User: Which surface does this minibinder cover on its target, a CinA C-terminal domain-containing protein from Eubacteriales?

Target: MFNEQKKEAVARILAVKRITLAVAESCTGGLIAVLLTDVAGSSQYFLGGIVAYANLVKEKVLGVSAEILQTYGAVSEQTAMAMAYGVKNLLEANVGLSVTGIAGPEGGSLLKPVGLVYIALVAPKGNCCQEFRFNGTRLDIRQNAAEAGLTMLHTYLSEHN

Starting binder: MIYRVVRFNMDSDVFYKIFTKFLKEMIGKEPGSSGVSEDFRKWLKKYYPDEYKNTEDKEEIEV

Computed backbone of the complex, before any changes:
């Protein structure tokens, strides 16, 4: 279940302050973009998103270096940071937000279990990355990751600008 | 649930330029147990002290 008030609050702040946003999604498959575009008028601030599901897309479209992907893997703080910066730079947005993780039910390991998600925000005076460990089904993990991304964005917008 | 986060409160282009320098220096080195952002913040304290002053280690609550 997604927080409708938070979705509207994010939209209002972005529109009023004329802050542009770009997103890079992997495990969420476009859910963040859906949440952002559910609000009428989102084209004022939402420039677009890249669903970078394959490493090739992370490399070629978002400019995540092959060295980062080979050294740290697609689900890592380093890759999440690179994805957020990459989409911000590609689309020339003020804010870049990225999500990469393991929604399952397969694909986890001892070191990187199912439910591991990294979300990064790259923005003026607001660069960060958070690691999450979500429980539940594939759908639960994807939905919780998308909501966490929106929460990180809301926190940034509320504390800066 | 309470999450701890390191925030790098600098320009995003400055942030990423310095972050990539950090990553290149970490190639072939053992990672710290505290995570990448904490390792980067400690590295900033040593080599980029002015930028380090613009970092925070904060608690954030997400539900």
């Amino acid at each position: 279940m997604f927080n409708e008030q938070k979705k509207e609050a994010v939209a209002r702040i972005l529109a009023v302050k004329r802050i542009t946003l770009a997103v890079a999604e992997s495990c969420t498959g476009g859910l963040i973009a859906v949440l952002l575009t559910d609000v009428a008028g989102s084209s004022q601030y939402f420039l677009g998103g890249i669903v970078a599901y394959a490493n090739l897309v992370k490399e070629k479209v978002l400019g995540v270096s092959a060295e980062i992907l080979q050294t740290y893997g697609a689900v890592s703080e380093q890759t999440a940071m690179a994805m957020a910066y990459g989409v911000k730079n590609l689309l020339e947005a003020n804010v870049g937000l990225s999500v990469t993780g393991i929604a399952g039910p397969e694909g986890g390991s001892l070191l990187k279990p199912v439910g591991l998600v990294y979300i990064a925000l790259v923005a003026p005076k607001g660069n960060c990355c958070q690691e999450f460990r979500f429980n539940g089904t594939r759908l639960d993990i994807r939905q919780n990751a998308a909501e966490a991304g929106l929460t990180m964005l809301h926190t940034y917008l509320s504390e800066h600008n | 649930m309470i999450y701890r986060v390191v925030r790098f409160n600098m320009d995003s282009d400055v942030f990423y330029k310095i972050f990539t320098k950090f990553l290149k220096e970490m190639i072939g080195k053992e990672p710290g147990s505290s995570g990448v952002s904490e390792d980067f913040r400690k590295w900033l304290k040593k080599y980029y002290p002015d930028e380090y002053k613009n970092t925070e280690d904060k608690e954030e609550i997400e539900v």

Reply: It covers a helical face, including target Glu77, Met81 and Tyr85, and the neighbouring strand around Asn127. The binder's first helix lies on that face, while its first strand pairs with the target's. All structures and effects on binding here are computed, not measured. Residues mentioned with numbers up to 63 are the binder's, and higher ones are the target's. Each variant is compared with its parent, the best design so far.

User: What does Asn9Leu/Tyr16Asp do?

Reply: Asn9 rests against target Lys125, and Tyr16 against Ala82 and Tyr85. The variant ranks far worse, with no reliable pose. Putting a charge on that largely nonpolar patch may be costly, though either substitution could be responsible.

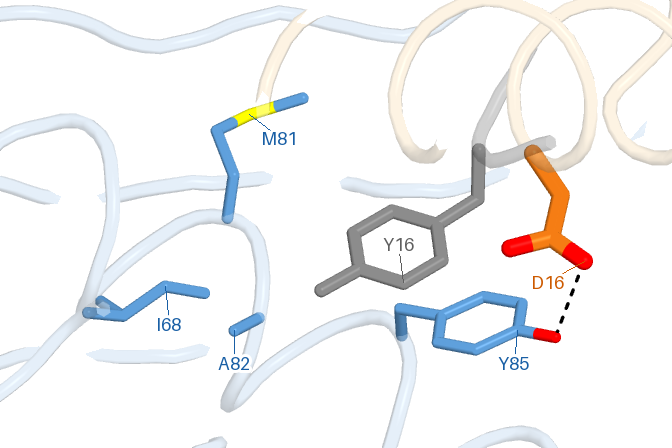
Tyr16Asp near target Met81, Ala82 and Tyr85, with the old side chain gray, the new one orange and target residues blue. Only one of the repeated predictions is pictured each time, with dashes for its possible hydrogen bonds; the text counts only contacts that most of the models share.

User: And Phe19Leu/Glu60Ile?

Reply: Phe19, in the first helix, sits on target Met81, while loop residue Glu60 grazes Gln130 and Thr155. The predicted loss is large, and the binder's placement becomes uncertain. Leucine may cover the methionine less well than a ring does.

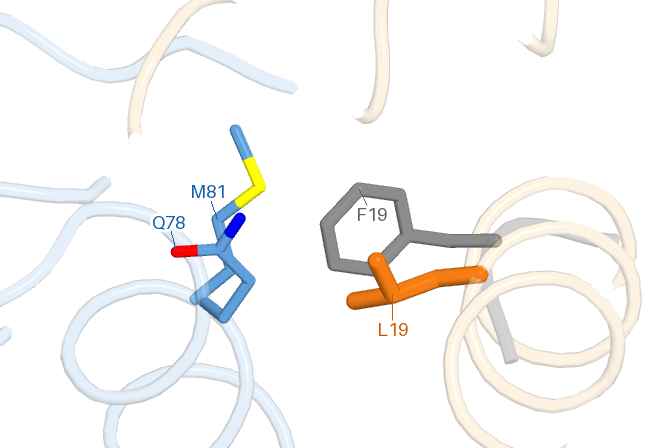
Phe19Leu beside target Gln78 and Met81.

User: How does Phe8Tyr/Tyr16Leu fare?

Reply: Strand residue Phe8 lies against target Asn127 and pairs with its backbone; Tyr16 covers Ala82 and Tyr85. This ranks far worse. Tyr8 keeps the pairing and hydrogen-bonds to Glu77, but Leu16 touches only Tyr85. The binder shifts, gaining backbone bonds to Cys129 and Glu131 while losing bonds to Lys125 and Lys88, perhaps because the smaller leucine seats the helix poorly.

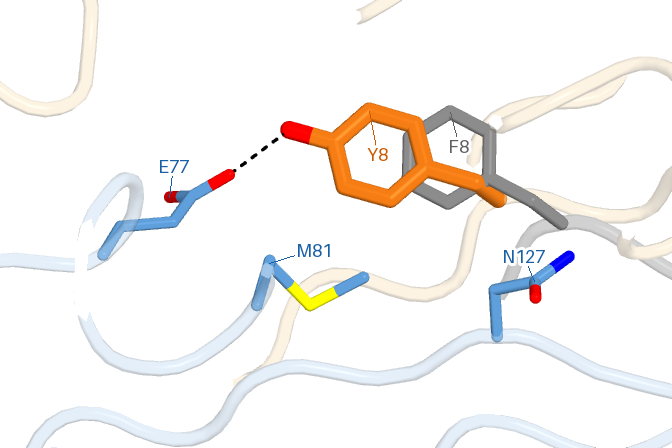
Phe8Tyr with target Glu77, Met81 and Asn127.

User: What about Phe8Ala/Ile27Asp?

Reply: Phe8 meets target Asn127, and loop residue Ile27 leans on Glu67. A large predicted loss follows, without a dependable pose. Alanine removes the ring's packing, and aspartate may repel Glu67.

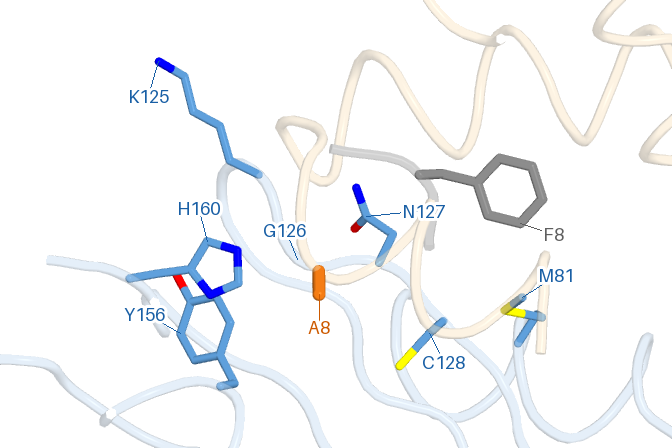
Phe8Ala, overlaid on the parent's pose, near target Met81 and Asn127.

User: What happens with Leu23Ser/Glu60Gln?

Reply: Leu23, in the first helix, contacts target Ile68 and Gln78; Glu60 skims Gln130 and Thr155. The ranking is about the same, so the parent stays. Ser23 makes a backbone hydrogen bond with Tyr72, Gln60 has no lasting contact, and binder Ser12 trades its bond to Lys88 for bonds to Ala123 and Asn127. These may offset the lost packing.

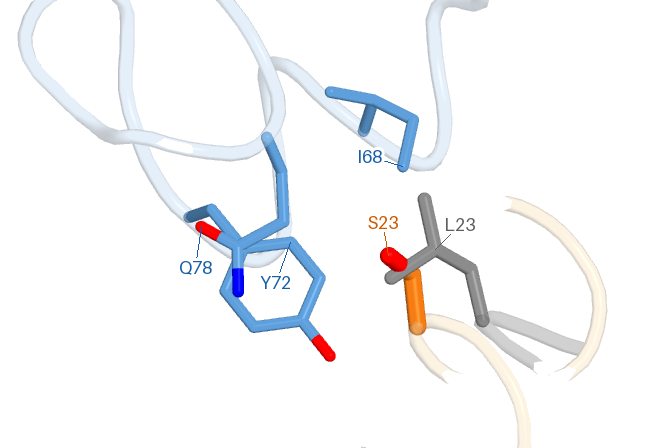
Leu23Ser among target Ile68, Tyr72 and Gln78.

User: And Phe8Ile/Leu23Lys?

Reply: Phe8 lies on target Asn127, and Leu23 on Ile68 and Gln78. The pair ranks far worse and cannot be placed reliably. Since position 23 tolerates serine, losing leucine seems a less likely cause than adding a charge or removing the ring at 8.

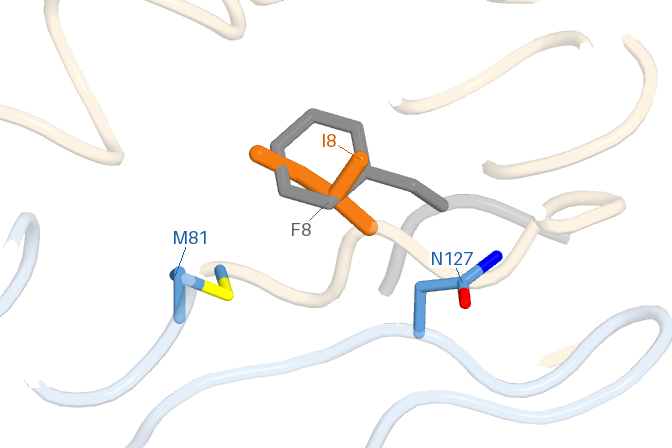
Phe8Ile, overlaid on the parent's pose, with target Met81 and Asn127.

User: How about Phe8Tyr/Asn9Gln?

Reply: These neighbours touch target Asn127 and Lys125, respectively. Although both substitutions are conservative, the predicted loss is large. No trustworthy pose emerges, so contacts cannot explain it.

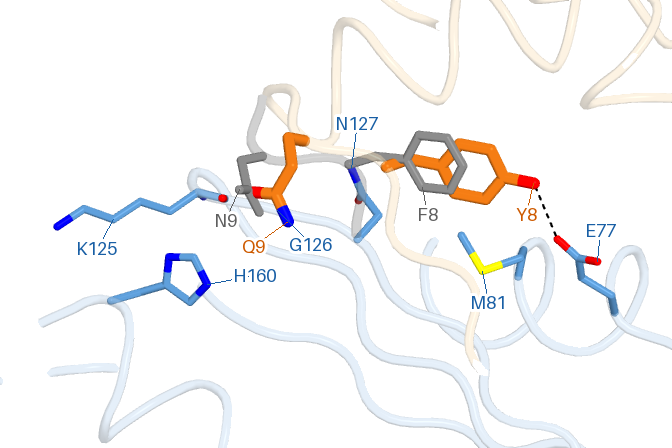
Phe8Tyr/Asn9Gln near target Glu77, Lys125, Asn127 and His160.

User: What comes of Asp13Ile/Tyr16Met?

Reply: Asp13 hydrogen-bonds to target Tyr85, which Tyr16 also touches from the next helical turn. The variant ranks far worse, its pose unresolved. Removing both the polar bond and the ring probably loosens the hold on Tyr85.

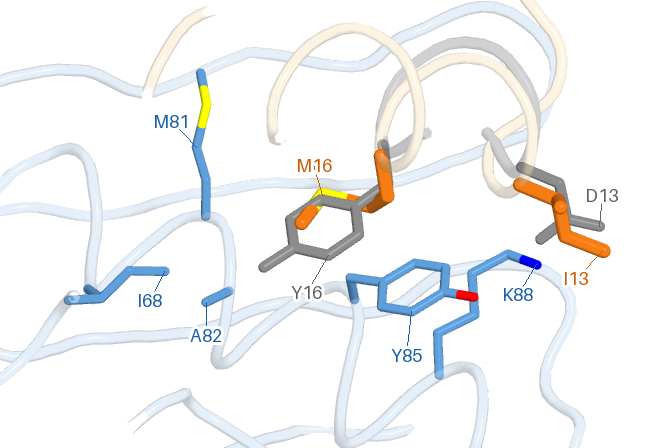
Asp13Ile/Tyr16Met facing target Met81, Ala82, Tyr85 and Lys88.

User: And Arg7Tyr/Phe8Gly?

Reply: Arg7 forms a salt bridge with target Glu159, beside Phe8's pairing with Asn127. The result is a large predicted loss with no convincing placement. Glycine offers no side-chain packing and may make the strand too flexible.

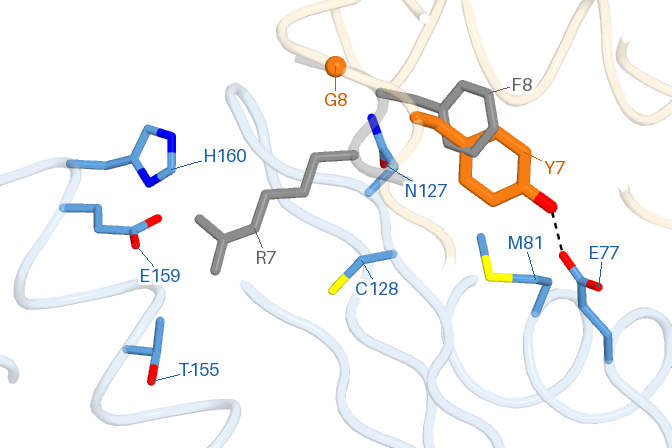
Arg7Tyr/Phe8Gly near target Asn127, Cys128 and Glu159.

User: What does Arg7Trp/Ser12Ala do?

Reply: Arg7 bridges to target Glu159; Ser12, in the first helix, hydrogen-bonds to Lys88 and touches Ala123. This ranks better and becomes the parent. Trp7 spreads across Gly126, Asn127, Cys128, Thr155, Tyr156 and His160. Ala12 nestles against Lys88, Val122 and Ala123, bonding backbone to backbone with Ala123. Binder Asn9, Asp11 and Asp13 gain polar links to His160, Pro124 and Lys88, respectively, while contacts with Lys125 drop away. The broad indole plausibly fills the space between target strand and helix while alanine allows a closer fit, but their contributions cannot be separated.

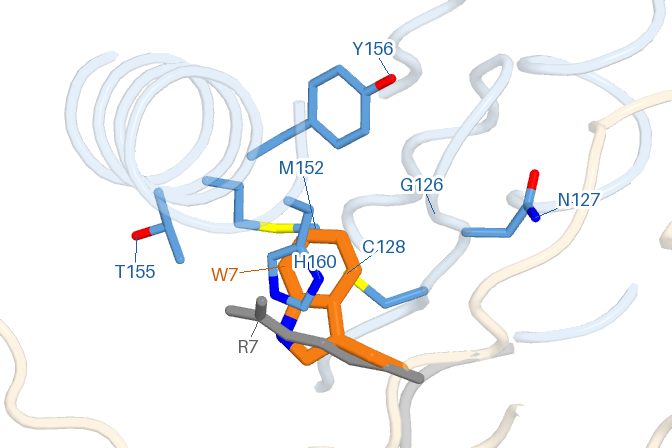
Arg7Trp with target Gly126, Cys128, Thr155, Tyr156 and His160.

User: How does Val6Ala/Phe8Leu compare?

Reply: Val6 brushes target Asn127 and Cys128, and Phe8 still pairs with Asn127. It ranks far worse than the new parent, with no settled pose. Shrinking both side chains may undermine the strand's support.

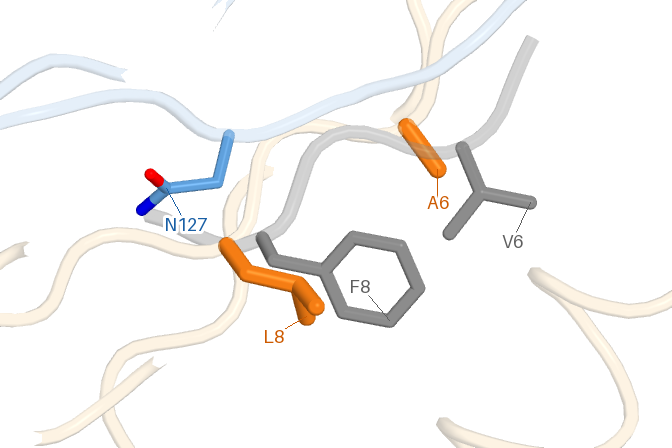
Val6Ala/Phe8Leu beside target Asn127.

User: And Phe8Tyr/Phe19Tyr?

Reply: The two rings rest on target Asn127 and Met81. The ranking hardly moves, and neither substitution is kept. Both tyrosines preserve those contacts; Tyr19 adds a hydrogen bond to Glu77 as binder Ser37 loses its backbone bond there, possibly an even trade. The earlier losses with Tyr8 may therefore reflect its partner substitutions or the earlier parent.

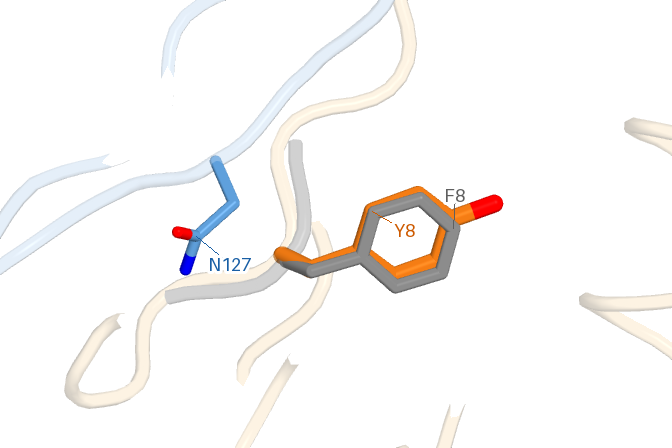
Phe8Tyr next to target Asn127.

User: What about Gly35Asn/Glu60Pro?

Reply: Both sit in loops, Gly35 without a persistent target contact and Glu60 just reaching Gln130 and Thr155. This is a predicted gain, and both carry forward. Asn35 only grazes Glu77, and Pro60 Gln130, but binder Lys58 now hydrogen-bonds to His160, and Ile61 makes a backbone hydrogen bond with Gln130. Proline may stiffen the tail in a useful shape, though Asn35 could contribute too.

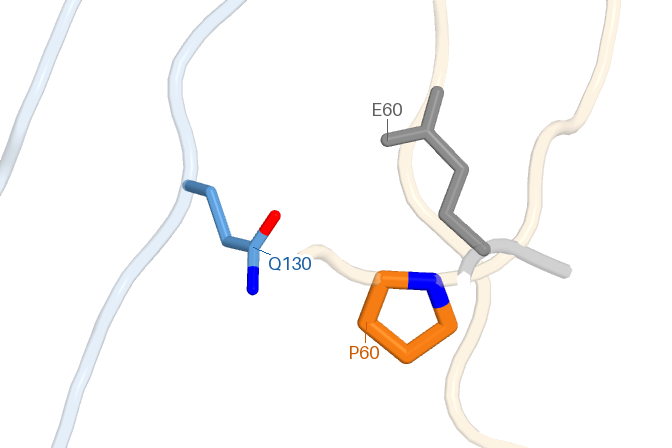
Glu60Pro near target Gln130, with the old binder overlaid on the new pose.

User: What happens with Ile27Lys/Glu30Gly?

Reply: In this parent Ile27 touches target Glu67, Thr71 and Tyr72, while Glu30 has no regular target partner. The ranking is essentially level, so the parent stays. Lys27 forms a salt bridge with Glu67, perhaps compensating for lost packing on the other two, and Gly30 remains unengaged.

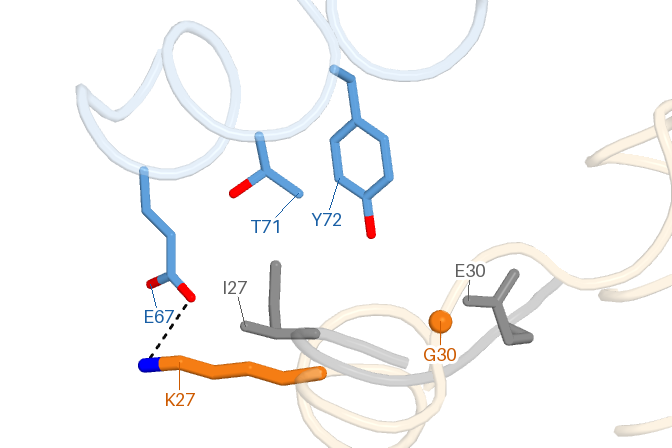
Ile27Lys/Glu30Gly with target Glu67, Thr71 and Tyr72.

User: And Leu23Arg/Val63Leu?

Reply: Leu23 contacts target Ile68 and Gln78; terminal Val63 fits among Phe134, Asn144, Glu147 and Ala148. The predicted loss is large. Arg23 keeps leucine's contacts, reaches Tyr72 and forms a salt bridge with Glu67, but Leu63 touches only Phe132 and Ala148, and binder Ile61 leaves Ala148. Disturbed tail packing or the cost of partly burying arginine may outweigh the new bonds.

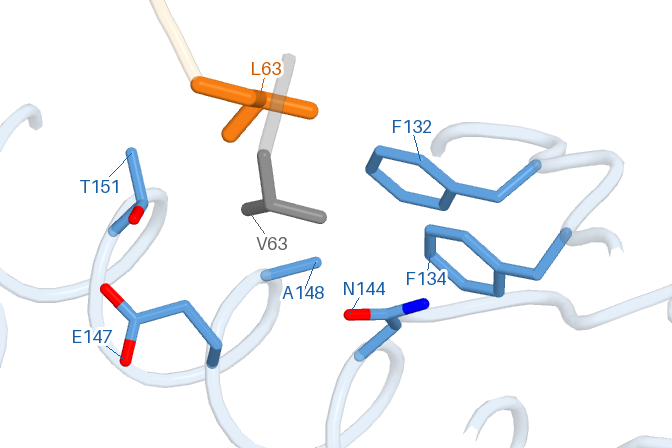
Val63Leu among target Phe132, Phe134, Asn144, Glu147 and Ala148.

User: How does Phe19Trp/Asp50Glu do?

Reply: Phe19 covers target Met81, and Asp50, in the third helix, has no stable target contact. There is little predicted change, and the parent is retained. Trp19 keeps Met81 and extends to Glu77 and Gln78, while Glu50 stays unengaged. A larger ring apparently fits without adding much.

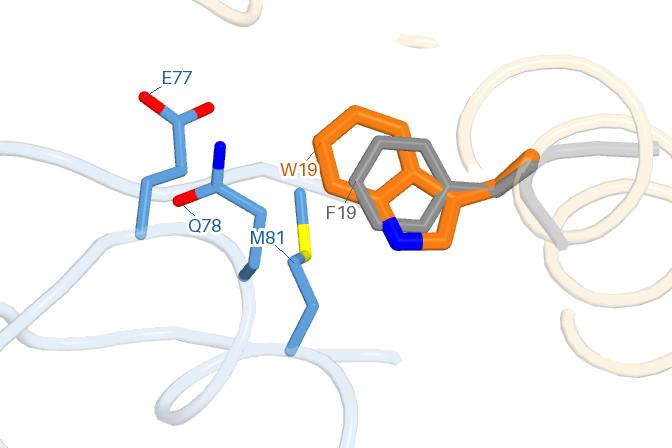
Phe19Trp beside target Glu77, Gln78 and Met81.

User: What about Phe15Met/Met26Leu?

Reply: Both lie in the first helix, Phe15 against target Met81, Val122 and Asn127, and Met26 lightly against Tyr72. The variant ranks far worse. Leu26 still brushes Tyr72, but Met15 misses Val122, and some contacts with His160 and Asn144 disappear elsewhere. The rigid ring may brace the junction of target helix and strand, although its effect is not isolated.

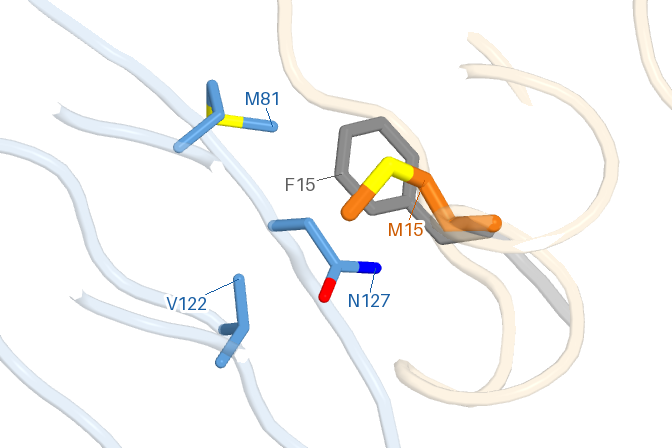
Phe15Met with target Met81, Val122 and Asn127.

User: Which design is best overall, and what does this target want?

Reply: The best carries Arg7Trp/Ser12Ala/Gly35Asn/Glu60Pro and ranks far better than the start, with a confidently predicted interface.

Final binder: MIYRVVWFNMDADVFYKIFTKFLKEMIGKEPGSSNVSEDFRKWLKKYYPDEYKNTEDKEPIEV

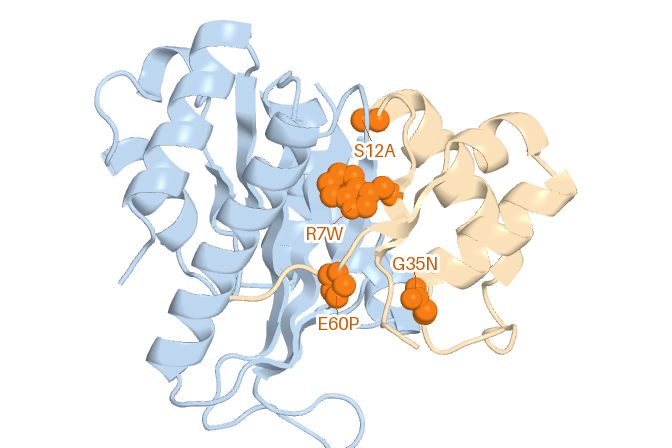
The final complex, with the target pale blue, the binder pale orange and side chains that differ from the start as orange spheres.

Because substitutions come in pairs, preferences at single positions are inferences. Along the target strand, the predictions favor a broad ring at binder position 7 and an aromatic residue at 8, its backbone paired with Asn127. In the first helix, they favor small Ala12 against Ala123, Asp13 bonding to Tyr85 and Lys88, and aromatics at 15, 16 and 19 around Met81. In the tail, they favor Pro60, introduced with Asn35, and nonpolar Ile61 and Val63 around Ala148.

Position 19 appears to accept other rings, 23 serine and 27 lysine, without a clear predicted gain. The predictions argue against nonaromatic residues at 8, 15, 16 or 19 and, less certainly, against positive charge at 23, negative charge at 27 or leucine at 63. An added hydrogen bond or salt bridge does not by itself ensure a better ranking.